# Editing a helical minibinder against a DUF6935 domain-containing protein

Target sequence: MGIFDNIGSPAVQNAQQSSGNRTEDIVFTKLPDNFAEFTALPQAAMDDPFKTAALTVLALCFYPTDKDTCIQMLNFLKGPQPLSTYEQQFLRDRFMDADYVPRSYFSGASPANDYKPSQPYTVRVSENPYSYQDSGYAKLYLQSGGADSPRAVQLRLAKDGKWYLWEQFLLAGIRPPESTDPWA

Starting binder, 91 residues: MSKEKKDSKDDSKEEEKKEEKKKEHQEIYYIMYRIKEALWQIQDKLYALLEKYENNPKLSKILREALKIFRIFMRIVRIIQPEMIEILEKQ

Structure prediction before any mutation:
């Protein structure tokens, strides 16, 4: 029950009335260096599921070099339902062969440039007509420079008006950098 | 000493049993995740086809019915998964 009860929230009403055609570029003028800077970002208000979706990319970028900070950031985004031990093991397994994947979601990043983002760091987030079909949930889409189709992030609206990270599907099926591909 | 060795042997057997159980629980989590991932990908493809064929009444109807089925199934999986994780974490 708890914080995920969302009856009567203005954010729930707005989400249920969405047209399903929104696409936004979420811009980060500087990437955070640590957890304190991450939570100080304007997007950390999380009053829009697009903000939480984009922050998920930033948090995942920390895993290869600072796993503990990545987990701390993800738990901030997940709020009342932090990562389980099984979810943490899942992240470890996914990052074993694919530490480039989170930065592939920044504009300008592609296999051809080792997924080096353009400046300013920008994450494009989209919805479709079905994004809000389940009350209290938003399913949003992020486009990787290394995939032909977008990947999903699911957010859940809580009583405090924030959209928390529920589940992300960002770490699968992203082509490796061309420098590591023997057939490129 | 022999007393410590005997206690260590019992602790090792208990640790091996706990590790095997964790591996089984992790496999269950992976199976559920892979099912969700595949269903979301199929749903996304159906949505793309619906956009492409929106002016075909017969095909659009079939695609909308397929999307309803996937929505219902994903709602069920969403209800089950947190309960499974909570149960597994208490084991």
């Amino acid at each position: 029950m708890g914080i995920f009860d969302n009856i009567g929230s203005p954010a729930v009403q707005n989400a249920q009335q969405s047209s399903g055609n929104r696409t936004e570029d979420i811009v980060f003028t500087k990437l955070p260096d640590n957890f304190a800077e991450f939570t100080a970002l304007p997007q950390a208000a999380m009053d829009d599921p697009f903000k939480t979706a984009a922050l998920t990319v930033l948090a995942l970028c920390f895993y290869p070099t600072d796993k503990d900070t990545c987990i701390q950031m993800l738990n901030f985004l997940k709020g009342p339902q932090p990562l389980s031990t099984y979810e943490q093991q899942f992240l470890r397994d996914r990052f074993m062969d694919a530490d480039y994947v989170p930065r592939s979601y920044f504009s300008g990043a592609s296999p051809a440039n080792d997924y080096k983002p353009s400046q300013p760091y920008t994450v494009r987030v989209s919805e479709n007509p079905y994004s809000y079909q389940d009350s209290g949930y938003a399913k949003l889409y992020l486009q990787s420079g290394g995939a032909d189709s977008p990947r999903a992030v699911q957010l859940r609206l809580a009583k405090d008006g924030k959209w928390y990270l529920w589940e992300q599907f960002l770490l699968a099926g992203i082509r490796p950098p061309e420098s590591t591909d023997p057939w490129a | 000493m022999s007393k410590e060795k005997k206690d260590s042997k019992d602790d090792s057997k208990e640790e091996e049993k706990k590790e095997e159980k964790k591996k089984e629980h992790q496999e269950i989590y992976y199976i559920m995740y892979r099912i969700k991932e595949a269903l979301w990908q199929i749903q996304d493809k159906l949505y793309a086809l619906l956009e492409k064929y929106e002016n075909n009444p017969k095909l659009s109807k079939i695609l909308r019915e397929a999307l309803k089925i996937f929505r219902i199934f994903m709602r069920i999986v969403r209800i089950i998964q947190p309960e499974m994780i909570e149960i597994l974490e208490k084991q």

The site on this DUF6935 domain-containing protein spans a helix bearing Tyr86 and Phe90, strands bearing Tyr137, Lys139 and Tyr141, and loops bearing Tyr130, Asp134 and Phe169. The binder meets it with two helices.

All structures and outcomes here are computed, not measured. Each candidate edits the running best, which at first is the starting binder.

## Tyr29 to Glu, Asp44 to Gln, Arg64 to Gln

Problem: In the binder's first helix, Tyr29 rests against target Tyr86, Glu87 and Phe90, while Asp44 forms a salt bridge with target Lys139 and a hydrogen bond with Tyr141. Binder Arg64, in the second helix, has no steady partner. Claim: changing them to Glu, Gln and Gln, respectively, improves predicted binding. Agree or disagree?

Solution: Disagree; predicted binding is worse. No reliable bound arrangement emerges. Losing both an aromatic contact and a charge pair is a plausible cause, but the edits cannot be separated.

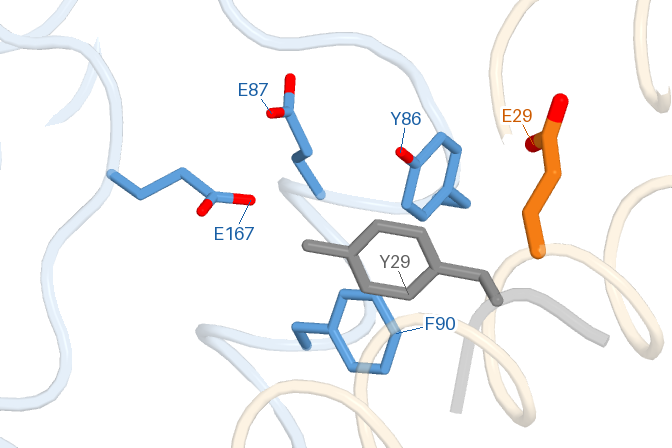
Tyr29 to Glu near target Tyr86, Glu87, Phe90 and Glu167, with the old side chain gray, the new one orange and target residues blue. In every panel, a dashed line is a polar contact in that particular model; a bond that most other predictions lack is treated as absent in the text.

## His25 to Phe

Problem: First-helix His25 touches and hydrogen-bonds to target Tyr86. With Phe here, is the binder predicted to attach better?

Solution: No, about as before. Phe keeps the packing without the hydrogen bond, suggesting that bond is dispensable. Binder Glu89 gains a hydrogen bond to target Thr85.

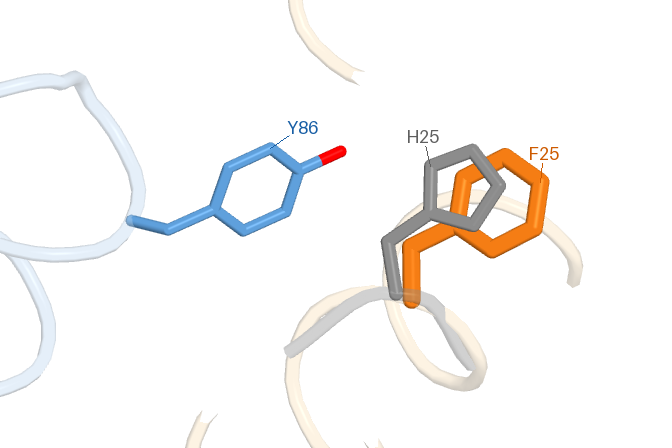
His25 to Phe beside target Tyr86.

## Tyr33 to Ala, Arg78 to Lys, Glu89 to Ala

Problem: First-helix Tyr33 lies against target Phe90 and Phe169. In the second helix, Arg78 pairs with target Asp134 and touches Tyr137, while binder Glu89 meets target Tyr86. Does a candidate with Ala33, Lys78 and Ala89 hold on more tightly?

Solution: Seemingly not; its predicted grip loosens. It cannot be placed on the target with confidence. Shortening these side chains probably removes useful contact, though no single edit can be blamed.

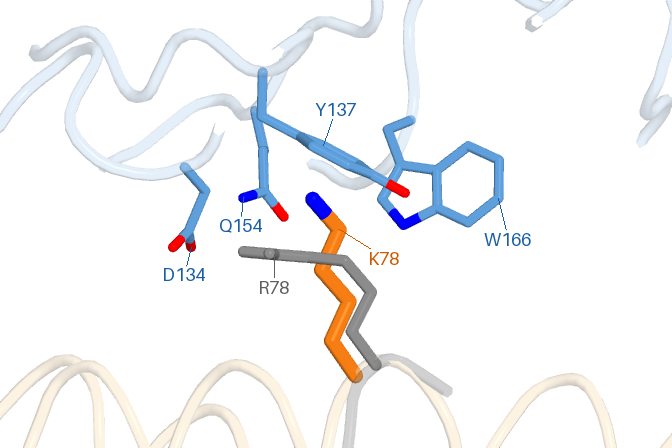
Arg78 to Lys, overlaid on the earlier design's pose, with target Asp134, Tyr137, Gln154 and Trp166.

## His25 to Val, Tyr29 to His, Gln43 to Tyr

Problem: Along the first helix, His25 and Tyr29 contact the target helix around Tyr86, and Gln43 grazes target Lys139. Claim: the candidate with Val25, His29 and Tyr43 is a better predicted binder. Agree or disagree?

Solution: Disagree; it is predicted to bind worse. Its position on the target is uncertain. Smaller side chains may cover the target helix poorly, or the new Tyr may crowd its neighbors.

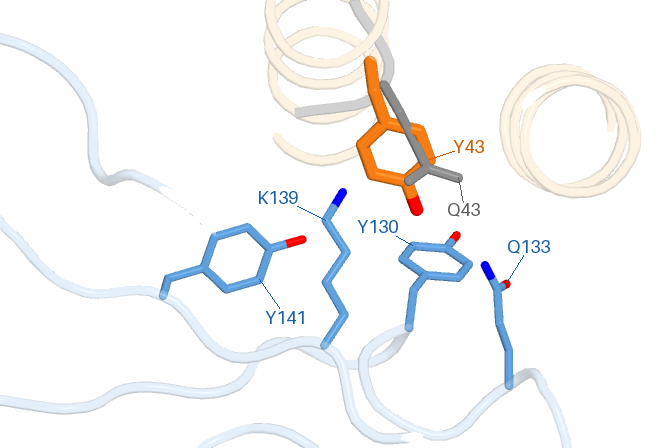
Gln43 to Tyr, overlaid on the earlier design's pose, with target Tyr130, Gln133, Lys139 and Tyr141.

## Arg64 to Trp

Problem: Second-helix Arg64 makes no lasting target contact. Can you say whether Trp improves predicted attachment?

Solution: It stays about as before. Trp reaches target Tyr130, and binder Glu89 hydrogen-bonds to target Thr85. A contact at the rim may bury too little surface to matter.

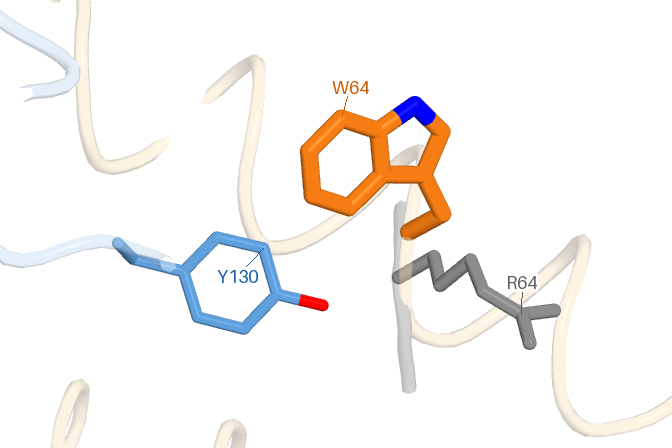
Arg64 to Trp beside target Tyr130.

## Gln41 to Ile

Problem: First-helix Gln41 has no steady partner on the target. Does the Ile candidate hold on more tightly?

Solution: Seemingly yes; its predicted grip tightens, and it becomes the running best. Ile has no steady partner either. Binder Glu89 gains the hydrogen bond to target Thr85, but that also appears in candidates that bring no gain, so contacts do not explain the result. Ile might improve packing within the binder.

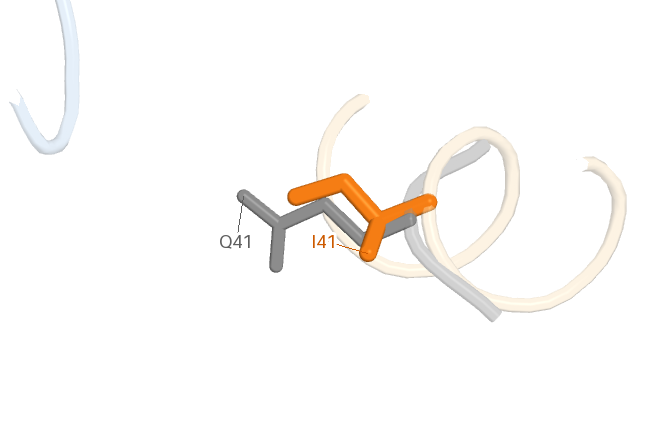
Gln41 to Ile, with no target residue near enough to draw.

## Glu54 to Gln

Problem: Glu54 sits in a binder loop without consistent target contact. Claim: Gln here gives better predicted binding than the running best. Agree or disagree?

Solution: Disagree; it is about equal. Gln also leaves the target unengaged, so this charge probably matters little.

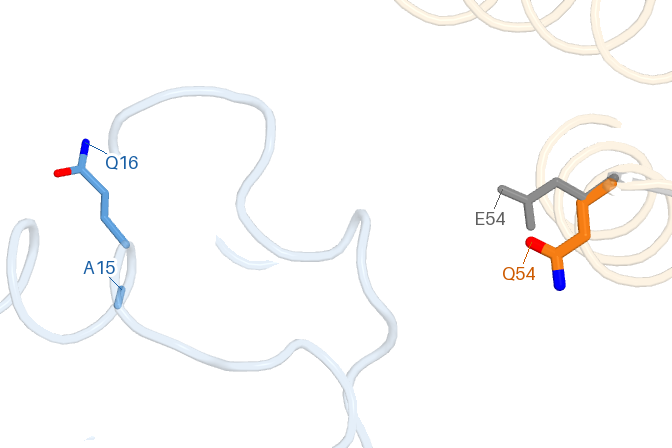
Glu54 to Gln with target Ala15 and Gln16.

## Tyr29 to Arg

Problem: First-helix Tyr29 nestles among target Tyr86, Glu87 and Phe90. With Arg instead, does the binder attach better?

Solution: No, it is predicted to attach far less well. No dependable complex is found. Although Arg could in principle pair with target Glu87, this aromatic patch seems to prefer a large, uncharged ring. That also fits the earlier candidates carrying Glu or His here.

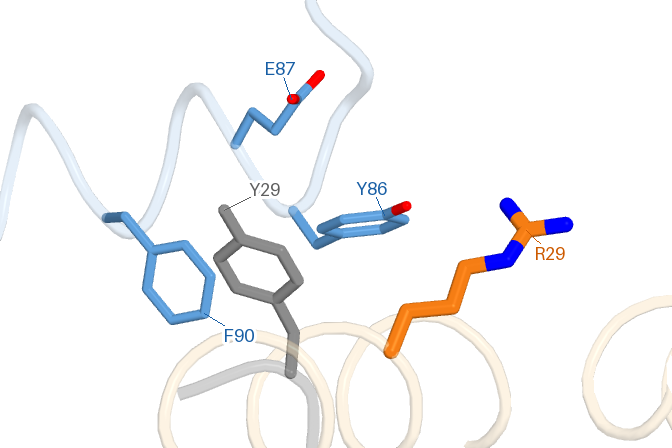
Tyr29 to Arg among target Tyr86, Glu87 and Phe90.

## Leu88 to Met

Problem: Near the end of the second helix, Leu88 touches target Tyr86 and makes a backbone hydrogen bond to it. Does the Met candidate hold on more tightly?

Solution: Seemingly yes; predicted binding improves, and Met88 joins Ile41 in the running best. Both contacts persist. Binder Glu89 now leans on target Thr85, while binder Glu37 loses a salt bridge to target Arg94. Flexible, unbranched Met may fit the Tyr ring more closely.

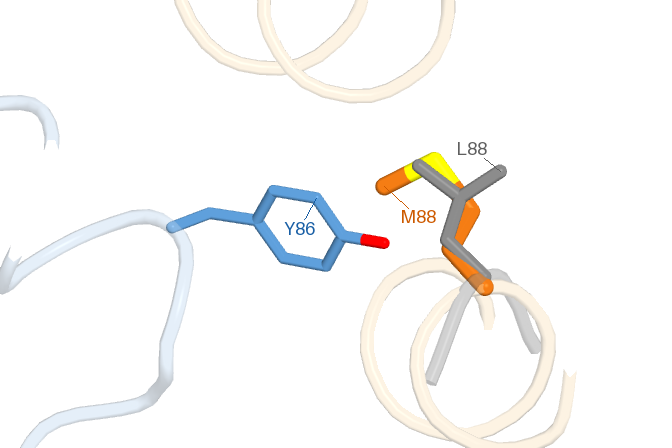
Leu88 to Met beside target Tyr86.

## Met1 to Asn, His25 to Asn, Met84 to Lys

Problem: Binder His25 touches and hydrogen-bonds to target Tyr86, whereas N-terminal Met1 and second-helix Met84 lack steady target contacts. Claim: Asn1, Asn25 and Lys84 together improve predicted binding. Agree or disagree?

Solution: Disagree; predicted binding is far worse. The complex is too uncertain for contacts to explain why. A charge replacing hydrophobic Met84 could disturb the binder's own packing, but this candidate does not isolate that edit.

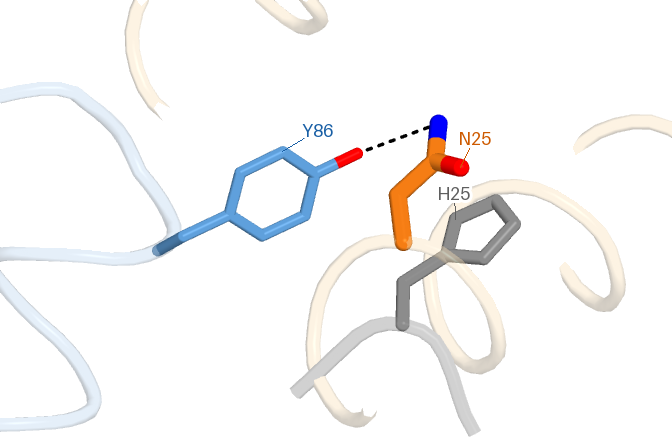
His25 to Asn beside target Tyr86.

## Tyr47 to Glu

Problem: First-helix Tyr47 lies against target Tyr130 and Gln133, hydrogen-bonding to the latter. Would you expect better attachment with Glu?

Solution: No, predicted attachment is about as before. Glu still touches target Tyr130 and hydrogen-bonds to target Asn128, perhaps offsetting the lost contacts.

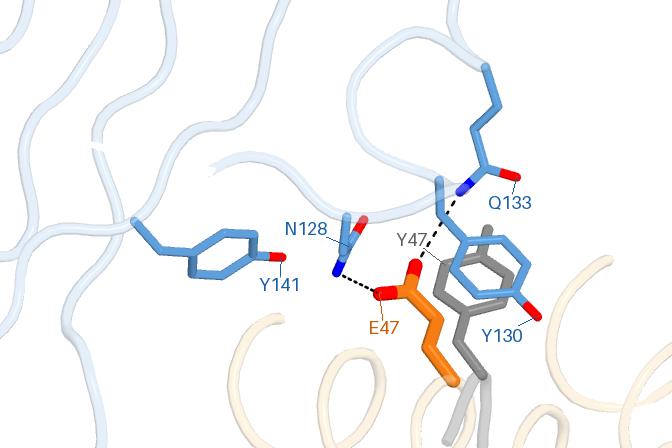
Tyr47 to Glu with target Asn128, Tyr130, Gln133 and Tyr141.

## Asp44 to Tyr

Problem: First-helix Asp44 pairs with target Lys139, and both touches and hydrogen-bonds to target Tyr141. Does the Tyr candidate hold on more tightly?

Solution: Seemingly not; its predicted grip loosens greatly. Tyr meets target Tyr141 and Pro150, but both polar interactions vanish. Binder Gln43 gains a hydrogen bond to target Lys139, apparently a poor substitute for a salt bridge. A preference for a short, acidic side chain also fits the earlier candidate carrying Gln44.

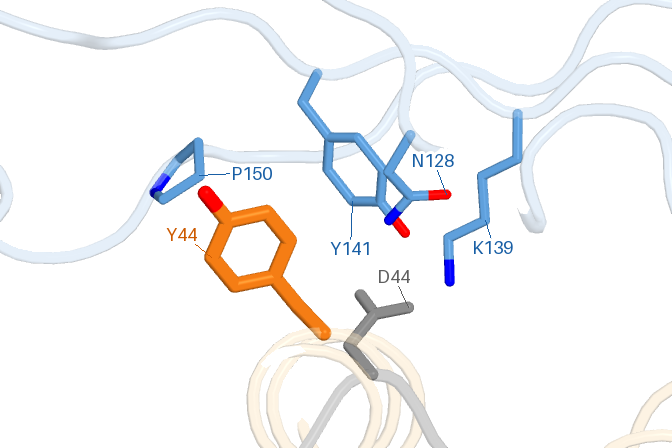
Asp44 to Tyr with target Asn128, Lys139, Tyr141 and Pro150.

## Lys22 to Gln

Problem: First-helix Lys22 only brushes target Tyr86. Claim: Gln makes a better predicted binder. Agree or disagree?

Solution: Disagree; it is about equal. Gln settles against that ring, but the contact is probably too peripheral to add much.

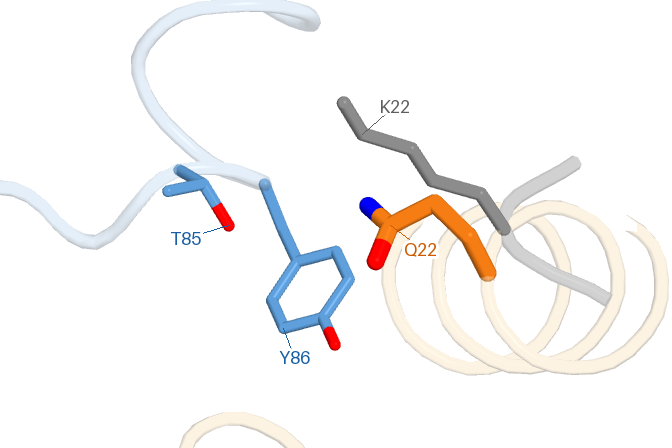
Lys22 to Gln near target Thr85 and Tyr86.

## Arg78 to Tyr

Problem: Second-helix Arg78 forms a salt bridge with target Asp134 and lies along target Tyr137 and Trp166. With Tyr here, does the binder attach better?

Solution: No, it is predicted to attach far less well. Tyr contacts only target Gln154. Binder Trp40 gains contact with target Ala152, and binder Tyr30 loses packing against target Asp93. Arg likely suits this spot because it offers both a charge for the acid and a long surface for the rings.

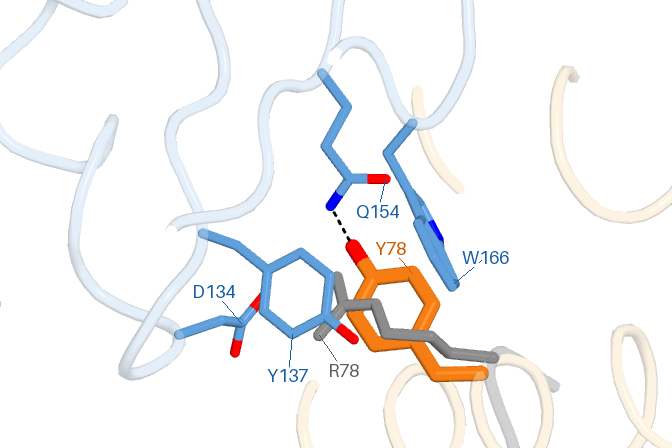
Arg78 to Tyr with target Asp134, Tyr137, Gln154 and Trp166.

## Glu37 to Tyr

Problem: First-helix Glu37 rests on target Phe169. Does the Tyr candidate hold on more tightly?

Solution: Seemingly not; its predicted grip stays similar. Tyr keeps that contact and adds target Ala172. Again binder Trp40 reaches target Ala152, while binder Tyr30 loses packing against target Asp93. Gains and losses may cancel.

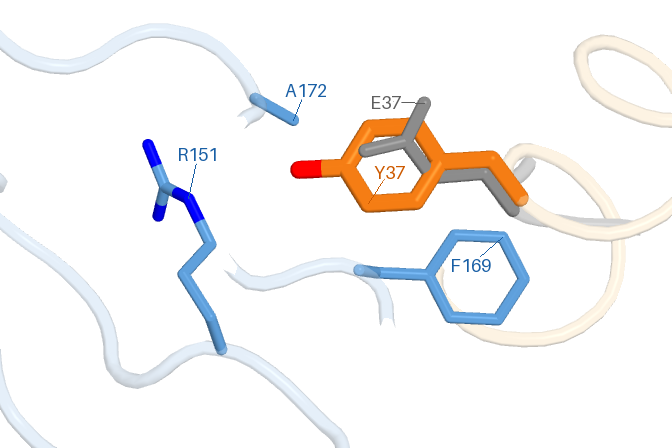
Glu37 to Tyr with target Arg151, Phe169 and Ala172.

## His25 to Asn, Trp40 to Ser, Met74 to His

Problem: In the first helix, His25 engages target Tyr86, and Trp40 covers target Lys139, Gln154 and Phe169. Second-helix Met74 has no steady target contact. Claim: Asn25, Ser40 and His74 together improve predicted binding. Agree or disagree?

Solution: Agree; the candidate is predicted to bind better and becomes the running best. Asn25 preserves the packing and hydrogen bond with target Tyr86, suggesting it was not the sole cause of the earlier large decline. Ser40 still touches target Phe169 and now hydrogen-bonds to target Lys139, as does binder Gln43. His74 just grazes target Gln154.

Elsewhere, binder Glu89 reaches target Ser84, binder Tyr30 loses packing against target Asp93, and binder Arg71 loses a hydrogen bond to the backbone of target Gln133. Removing the bulky Trp may let polar groups gather around target Lys139, but credit belongs to the edits as a set.

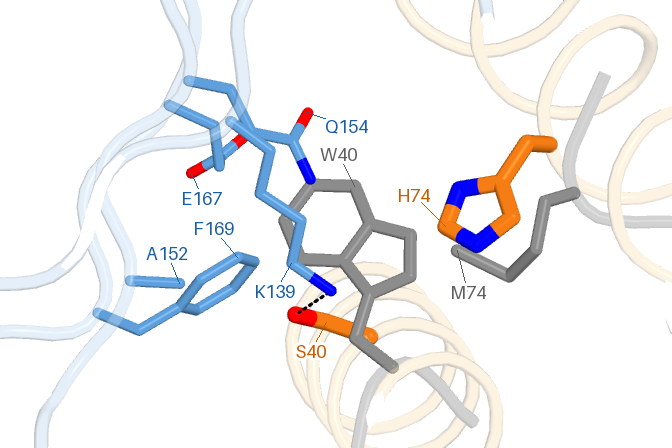
Trp40 to Ser and Met74 to His with target Lys139, Ala152, Gln154, Glu167 and Phe169.

## What this target wants from a binder

The overall best carries His25 to Asn, Trp40 to Ser, Gln41 to Ile, Met74 to His and Leu88 to Met. Its interface is modelled with confidence, and it is predicted to bind far better than the starting binder.

Final sequence: MSKEKKDSKDDSKEEEKKEEKKKENQEIYYIMYRIKEALSIIQDKLYALLEKYENNPKLSKILREALKIFRIFHRIVRIIQPEMIEIMEKQ

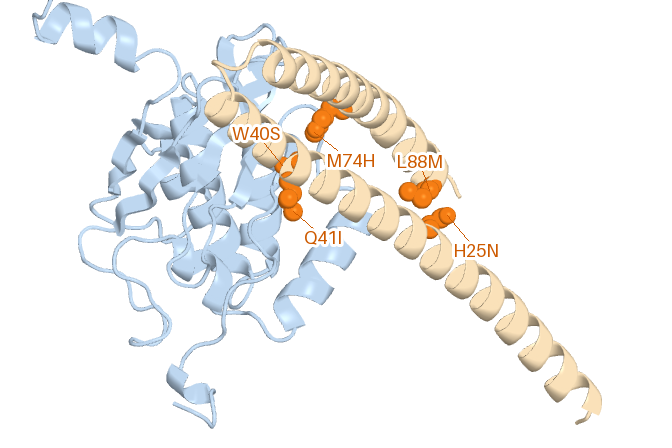
The whole final complex, with the target pale blue, the binder pale orange and side chains that differ from the start as orange spheres.

The predictions favor three binder anchors: an aromatic Tyr29 against target Tyr86 and Phe90, a short, acidic Asp44 at target Lys139 and Tyr141, and a long, basic Arg78 at target Asp134, Tyr137 and Trp166. Around these, they favor flexible Met88 against target Tyr86, hydrophobic Ile41 outside the contact surface, and the combination of small, polar Asn25 and Ser40 with His74.

The single edits tried at binder positions 22, 25, 37, 47, 54 and 64 change predicted binding little, even when they add contacts. The predictions argue against putting a charge at position 29 or trading the salt bridge at 44 or 78 for an aromatic ring. More tentatively, they also discourage a charge at position 84.